User: What surface of the target, a SnoaL-like protein from an unclassified Aquimarina, does this nanobody cover? Here are the starting sequences.

Target: MKKKPQEVFEDHLKAIEALNPIAVMDNYAADALFVTPEGTYKGKKEILKFYKKILPKLKNFDAKSIRQSMCSNIINLIWFVKNRNVETDIYIIINEKIQYQRCSGIIK

Nanobody: EVQLVESGGGVVQPGGSLRLSCAASGSIASDNLMAWYRQAPGKQRELVALILTDGTTLSADSVKGRFTISRVNAKDTVYLQMNSLRPEDTALYYCYMLDLDGLDLPHYWGQGTLVTVSS

Structure prediction before any mutation:
Amino acid sequence: MKKKPQEVFEDHLKAIEALNPIAVMDNYAADALFVTPEGTYKGKKEILKFYKKILPKLKNFDAKSIRQSMCSNIINLIWFVKNRNVETDIYIIINEKIQYQRCSGIIK
Amino acid sequence: EVQLVESGGGVVQPGGSLRLSCAASGSIASDNLMAWYRQAPGKQRELVALILTDGTTLSADSVKGRFTISRVNAKDTVYLQMNSLRPEDTALYYCYMLDLDGLDLPHYWGQGTLVTVSS
Repeated sequence: MKKKPQEVFEDHLKAIEALNPIAVMDNYAADALFVTPEGTYKGKKEILKFYKKILPKLKNFDAKSIRQSMCSNIINLIWFVKNRNVETDIYIIINEKIQYQRCSGIIK
Repeated sequence: EVQLVESGGGVVQPGGSLRLSCAASGSIASDNLMAWYRQAPGKQRELVALILTDGTTLSADSVKGRFTISRVNAKDTVYLQMNSLRPEDTALYYCYMLDLDGLDLPHYWGQGTLVTVSS
């Protein structure tokens, strides 16, 4: 059964909301690339380390997706973080997995 | 506004090659994503390949190893080199641009260029 990119992204958001780093990683390609202003995480192992650090911090913000735009495999999320300006993420989903992600900032 | 104009489509035999070009004009964001999508008759439009201004490229599994996307940022032009063409690559190929500079995230489509692979 083949998931559409939107379904993969929705599962990704559910895993983040559950604060479950293992579930988050289920939606990433093994060789996925996650680009941040401070550096690039290459592959599931490095991305998992990122999410283990970030997920505990996410339970304390009241950010909501302000705007989501989607063109087939390309998903942009624009969201507001309580103590920061609006942040943006781009997700590129290929073959039912997140293959590339870029964020404009890192929650500290 | 941005306008995208594709060229390079045509009729080619299986195993052949084509090179598509997409020229962008107008108010082009310095940070953007350009892509090729395709739509075969009776099918949904699907991503073929994309390139970001930092040079990062991604391709659909169905075209990996056969198609290469490239761009010249100074020209605002993206290319798709299509090798080892198969009948299933027959489609209308669309250029796409996503503006990544701001919060509005506008996107633009070209009119498409037809690629027909047939014996």

Reply: It covers a largely hydrophobic stretch of strands, including the target's Ile74, Ile78, Ile90, Ile92 and Tyr100, plus loop residues Cys71, Asn73 and Asn95. Numbering runs sequentially along each chain, without an antibody scheme. However plausible they look, the structures and binding effects here are only predictions.

User: In the binder, CDR1 Leu33 rests on target Ile74, and CDR3 Tyr96 on target Cys71. Does Leu33 to Ile with Tyr96 to Arg strengthen or weaken the complex?

Reply: It weakens it greatly in the prediction, and no reliable pose emerges. Arginine puts a charge where an aromatic ring covered cysteine, a plausible cost, though the two mutations aren't separated.

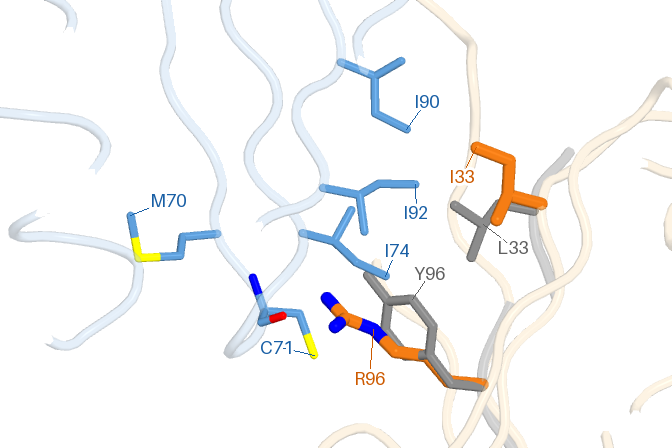
Leu33 to Ile and Tyr96 to Arg, overlaid on the earlier pose near Ile74 and Cys71, with old side chains gray, new ones orange and target residues blue. Each close-up shows one of several predicted models, with close polar atoms joined by dashes; the description keeps to bonds found in a majority of the models.

User: Would Leu33 to Phe with Leu98 to Phe hurt how the binder sticks? Leu33 meets target Ile74, while Leu98, in CDR3, grazes target Ile74 and Asn76.

Reply: Yes, it's predicted to hurt badly, leaving the placement uncertain. Two rigid rings beside the same isoleucine may be too much bulk.

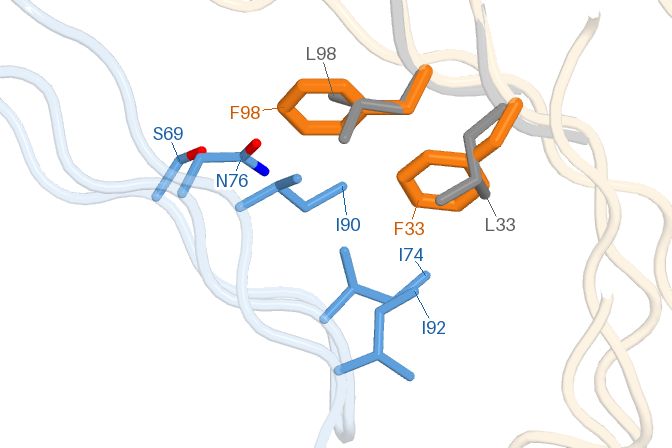
Leu33 to Phe and Leu98 to Phe, overlaid on the earlier pose near target Ile74 and Asn76.

User: CDR2 Leu52 lies against target Tyr100. Say what Leu52 to Asp does to the interaction, together with Leu98 to Trp at that light Ile74 and Asn76 contact.

Reply: It loosens the modelled interaction sharply, with no dependable pose. Aspartate is a poor partner for a ring face, and tryptophan may not fit.

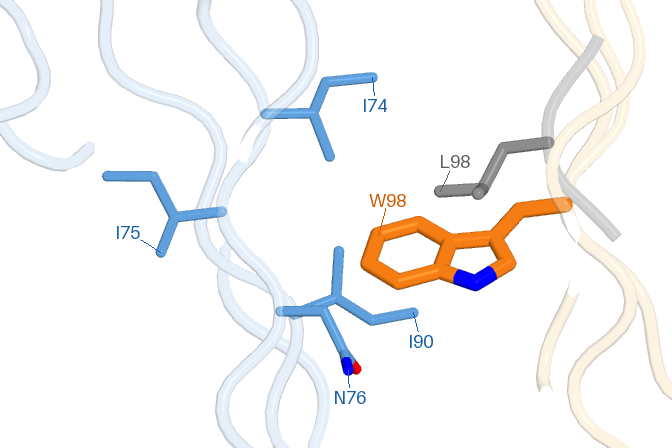
Leu98 to Trp near target Ile74 and Asn76.

User: CDR2 Asp54 brushes target Tyr100, and CDR3 Leu100 sits on target Ile90. Do Asp54 to Val and Leu100 to Asn strengthen or weaken the complex?

Reply: They are predicted to weaken it severely, and the binder has no clear position. Polar asparagine may cover Ile90 poorly, although the valine could also contribute.

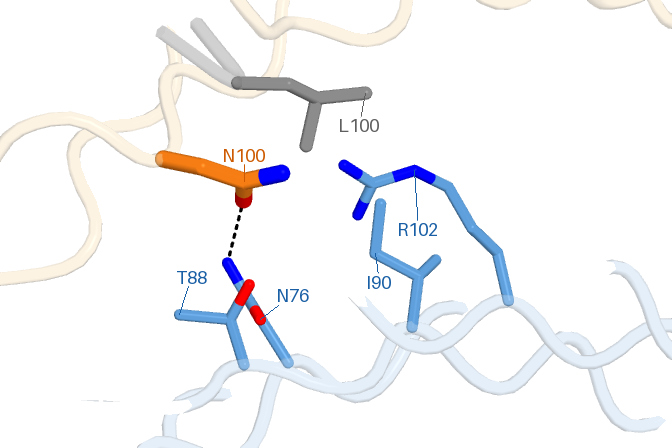
Leu100 to Asn near target Ile90 and Asn76.

User: CDR3 Leu103 touches target Val86, and its backbone hydrogen-bonds to target Arg67. Would Leu103 to Thr hurt, paired with Leu33 to Phe over target Ile74?

Reply: Yes, a large loss is expected, with no trustworthy pose. Phe33 now appears in two poor mutants, which suggests crowding, but threonine also offers Val86 less nonpolar surface.

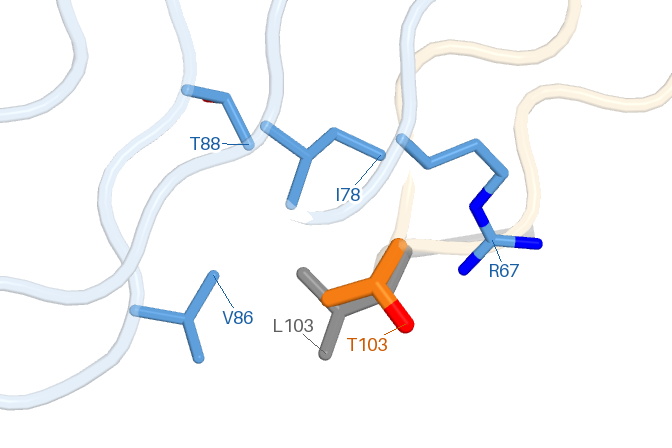
Leu103 to Thr, overlaid on the earlier pose near target Arg67 and Val86.

User: Say what Leu52 to Pro and Leu103 to Phe do. Those leucines meet target Tyr100 and Val86, respectively.

Reply: They loosen the computed interaction greatly, and the arrangement is unresolved. Proline may distort CDR2, or phenylalanine may be awkward at the CDR3 contact.

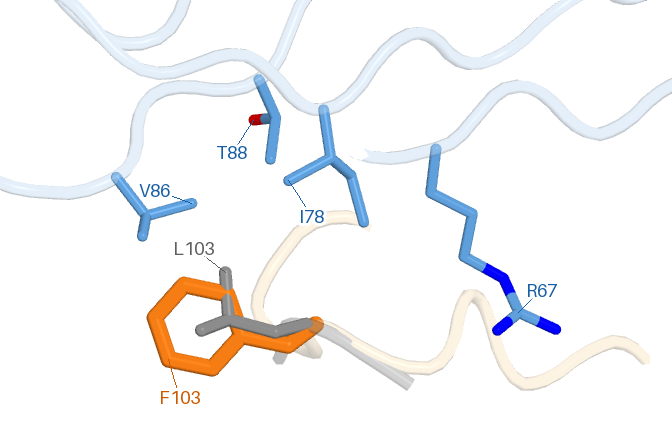
Leu103 to Phe near target Ile78 and Val86.

User: Tyr96 covers target Cys71, and Leu100 covers target Ile90. Does Tyr96 to Gln with Leu100 to Glu strengthen or weaken the complex?

Reply: It weakens it markedly in the model, without a credible pose. Both nonpolar contacts receive polar groups, which are probably costly to take out of water.

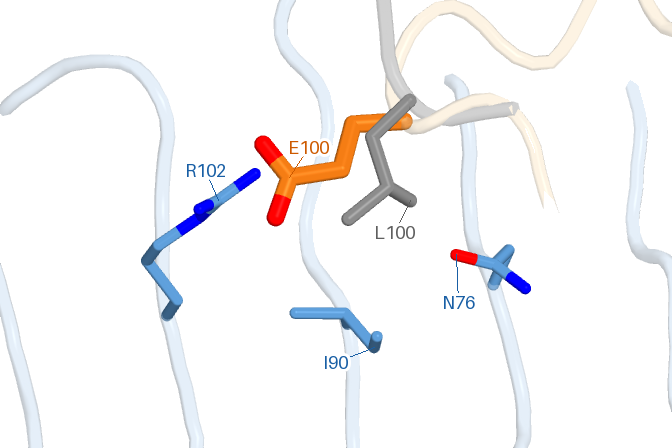
Leu100 to Glu, overlaid on the earlier pose near target Ile90 and Arg102.

User: Would Leu50 to Gly with Leu100 to Gly hurt? CDR2 Leu50 spans target Ile74 and Ile92, and Leu100 meets target Ile90.

Reply: Yes, it's predicted to hurt a great deal, and no pose is convincing. Glycine has no side chain to cover those isoleucines, and it may also make the backbone floppier.

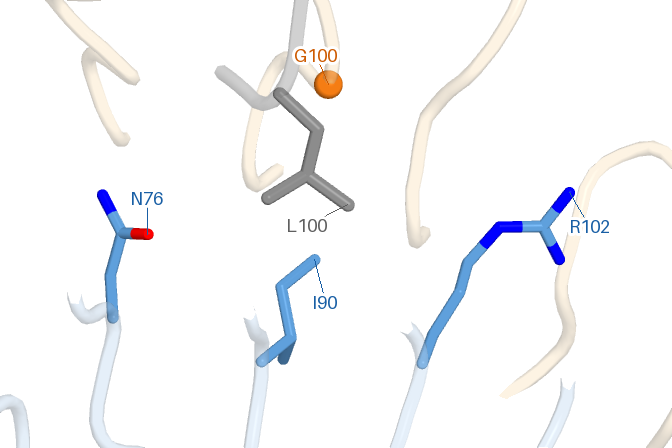
Leu100 to Gly near target Ile90 and Asn76.

User: CDR2 Leu58 nestles among target Ile92, Ile94, Gln99 and Tyr100. Say what Leu58 to Asp does, along with Tyr96 to His at target Cys71.

Reply: The predicted interaction becomes far looser, with the docking uncertain. A carboxylate likely suits that greasy patch poorly, and histidine is smaller and more polar than tyrosine.

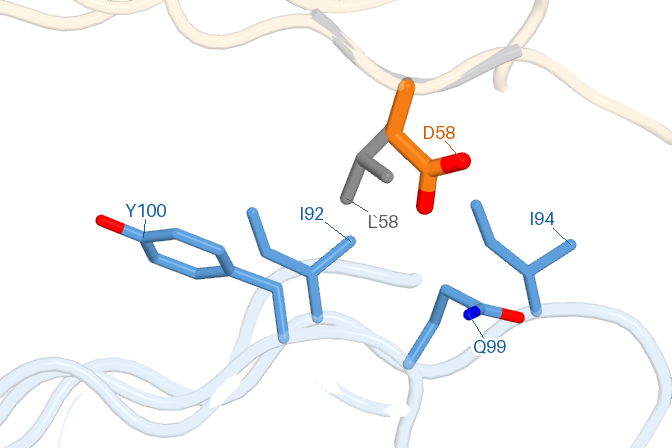
Leu58 to Asp, overlaid on the earlier pose near target Ile92, Ile94, Gln99 and Tyr100.

User: CDR2 Ser59 grazes target Ile94, and Leu33 rests on target Ile74. Does Ser59 to Phe with Leu33 to Ile strengthen or weaken the complex?

Reply: It strengthens it in the prediction, and this mutant becomes the working design. Ile33 keeps the Ile74 contact, while the backbones of Phe59 and binder Asp61 gain hydrogen bonds to target Asn95. Binder Leu47 and Leu98 now pack against target Ile94 and Ile74, respectively. Binder Tyr37 loses target Cys71, and Leu50 loses Ile74.

The gain may reflect better seating against the Asn95 loop, though neither mutation can be credited alone. Since Ile33 is tolerated here, Arg96 looks the likelier problem in the first mutant.

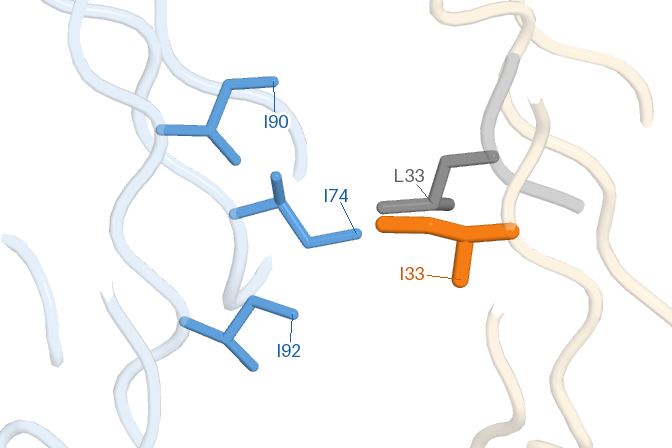
Leu33 to Ile near target Ile74, Ile90 and Ile92.

User: In the working design, Leu58 touches target Ile92 and Gln99, and Leu100 still touches target Ile90. Would Leu58 to Gln with Leu100 to Thr hurt?

Reply: Yes, the expected loss is large, and no reliable pose remains. Even uncharged polar groups may be poor replacements for leucine against these isoleucines.

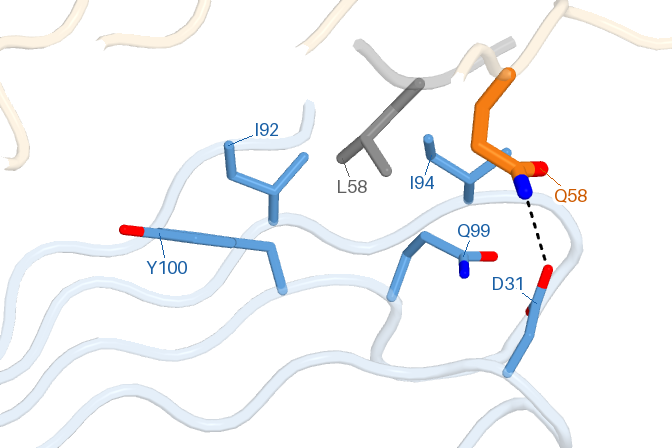
Leu58 to Gln near target Ile92 and Gln99.

User: CDR1 Asp31 forms a salt bridge with target Arg102, and CDR2 Thr56 leans on target Tyr100. Say what Asp31 to Gly and Thr56 to His do.

Reply: They loosen the modelled interaction considerably. Gly31 makes no lasting contact, and His56 lies against the target's Leu33 instead of Tyr100. Binder Ile33 and Leu98 lose target Ile74, although Leu50 regains it. The missing charge pair is a plausible cause, but so is the altered packing.

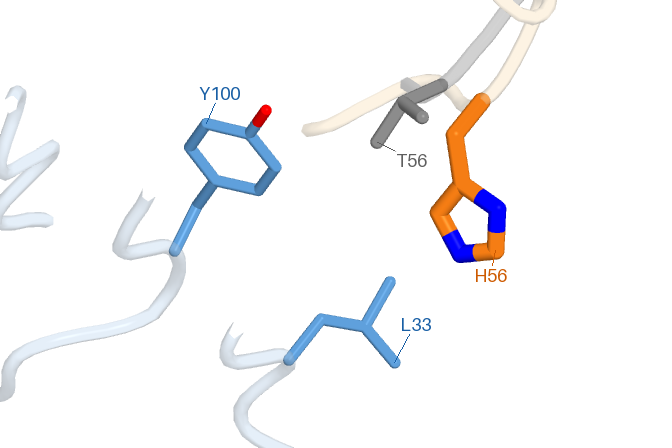
Thr56 to His near target Leu33 and Tyr100.

User: Leu58 meets target Ile92 and Gln99, while CDR3 His107 meets target Cys71. Does Leu58 to Asp with His107 to Arg strengthen or weaken the complex?

Reply: It weakens it greatly in the model, and the binder adopts a different pose. Asp58 forms a salt bridge with target Lys64 and touches Phe80. Arg107 pairs with target Glu87 and hydrogen-bonds to the backbone of target Ser104. These new charge pairs apparently cannot make up for the original packing.

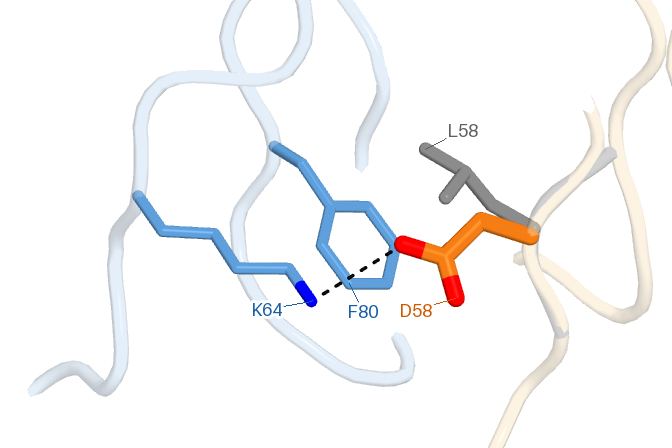
Leu58 to Asp near target Lys64 and Phe80, with the old binder overlaid on the new pose.

User: CDR3 Leu105 lies on target Asn76. Would Leu105 to Ile hurt, combined with Leu58 to Gly at target Ile92 and Gln99?

Reply: Yes, it's predicted to hurt severely, with no clear placement. Removing the side chain at 58 seems the greater disruption, though isoleucine's branching near the backbone could matter too.

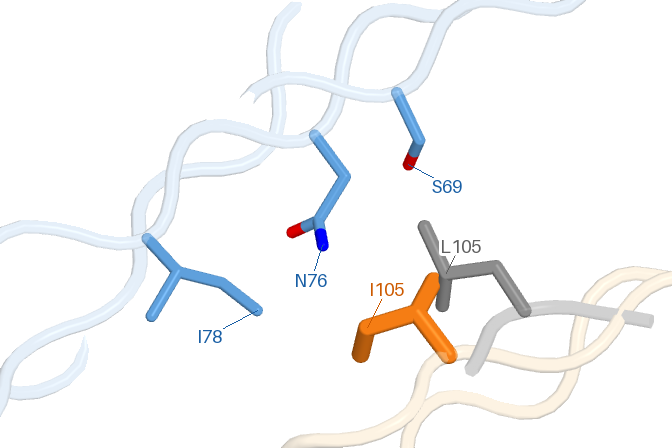
Leu105 to Ile near target Asn76 and Ile78.

User: Leu103 now rests on target Ile78, and its CDR3 neighbor Asp104 has no consistent contact. Say what Leu103 to Val and Asp104 to Ile do.

Reply: They tighten the predicted interaction, and both join Ile33 and Phe59 in the working design. Val103 touches target Ile78 and Val86, and its backbone hydrogen-bonds to target Asn76. Ile104 only brushes target Gln68 and Ile78. Binder Leu105 gains a backbone hydrogen bond to target Gln68, Leu98 reaches target Met70, and Tyr37 regains Cys71. Some contacts go, including Ile33 with Ile74 and His107 with Cys71.

Valine and isoleucine both favor an extended backbone, which may help CDR3 settle against the strands. Removing the charge could also help.

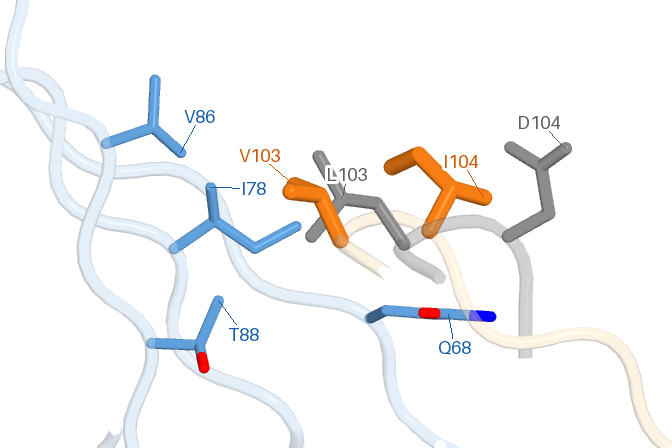
Leu103 to Val and Asp104 to Ile near target Gln68, Ile78 and Val86.

User: Ile104 grazes target Gln68 and Ile78, and Leu58 contacts target Ile92 and Gln99. Does Leu58 to His with Ile104 to Asn strengthen or weaken the complex?

Reply: It weakens the computed complex substantially, and the pose shifts. His58 touches Ile94 and Gln99, while Asn104 holds no steady contact. Binder Ile33 picks up target Ile92 and Tyr37 bonds to target Asn73, but Leu50, Thr56 and Leu98 lose Ile92, Tyr100 and Met70, respectively. The more polar pair may seat the binder less snugly.

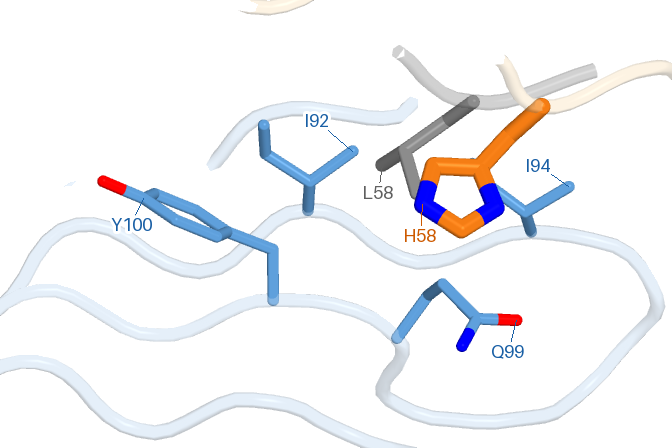
Leu58 to His near target Ile92, Ile94 and Gln99.

User: Leu50 sits on target Ile92. Would Leu50 to Asp hurt, alongside Ile104 to Val near target Gln68 and Ile78?

Reply: Yes, a large loss is predicted, with no dependable pose. A charge against Ile92 is the more obvious suspect, but the valine cannot be cleared.

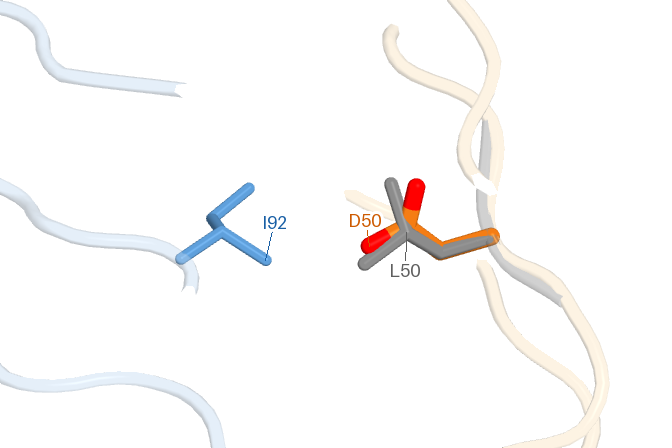
Leu50 to Asp, overlaid on the earlier pose near target Ile92.

User: The backbone of Phe59 hydrogen-bonds to target Asn95, and Ile104 brushes target Gln68 and Ile78. Say what Phe59 to Thr and Ile104 to Val do.

Reply: They loosen the predicted interaction greatly. Thr59 merely grazes target Ile94 and Asn95, without the hydrogen bond, while Val104 keeps the same light contacts. Binder Thr56 loses target Tyr100, although Leu58 gains target Ile94 and Val103 gains Thr88. Phenylalanine may help position the backbone, but these contacts don't fully explain so large a drop.

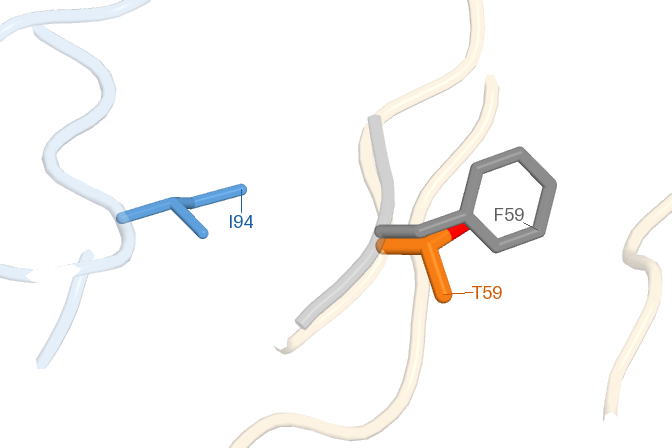
Phe59 to Thr near target Ile94.

User: Which design comes out best overall?

Reply: The one carrying Leu33 to Ile, Ser59 to Phe, Leu103 to Val and Asp104 to Ile. It is predicted to bind far better than the start, with a confidently modelled interface.

Its sequence is: EVQLVESGGGVVQPGGSLRLSCAASGSIASDNIMAWYRQAPGKQRELVALILTDGTTLFADSVKGRFTISRVNAKDTVYLQMNSLRPEDTALYYCYMLDLDGVILPHYWGQGTLVTVSS

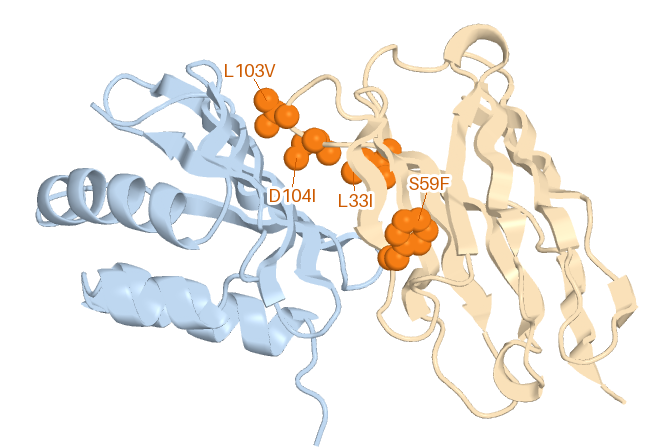
The whole final complex, with the target pale blue, the binder pale orange and side chains that differ from the start as orange spheres.

User: What does this target want from a binder?

Reply: The predictions favor nonpolar cover over the strands, with hydrogen bonds around it. Binder Leu50 and Leu58 cover target Ile92, while Leu52 and Thr56 meet Tyr100. Aromatic Tyr37, Tyr96 and Trp109 gather at target Cys71. In CDR3, medium-sized aliphatic side chains fit: Leu98 on target Met70 and Ile74, Val103 on Ile78 and Val86, and Leu105 on Asn76 and Ile90. Isoleucine at 33 and 104 belongs to the favored combination despite little direct contact.

On the polar side, binder Asp31 pairs with target Arg102, Phe59 and Asp61 bond to Asn95, and the backbones of Val103 and Leu105 bond to Asn76 and Gln68.

The predictions disfavor mutants with polar, charged or glycine replacements for the leucines at 50, 58 and 100, aspartate or proline at 52, polar substitutes for Tyr96, or bulky rings at 33, 98 and 103. Every mutation comes paired with another, so these preferences are inferences from combinations.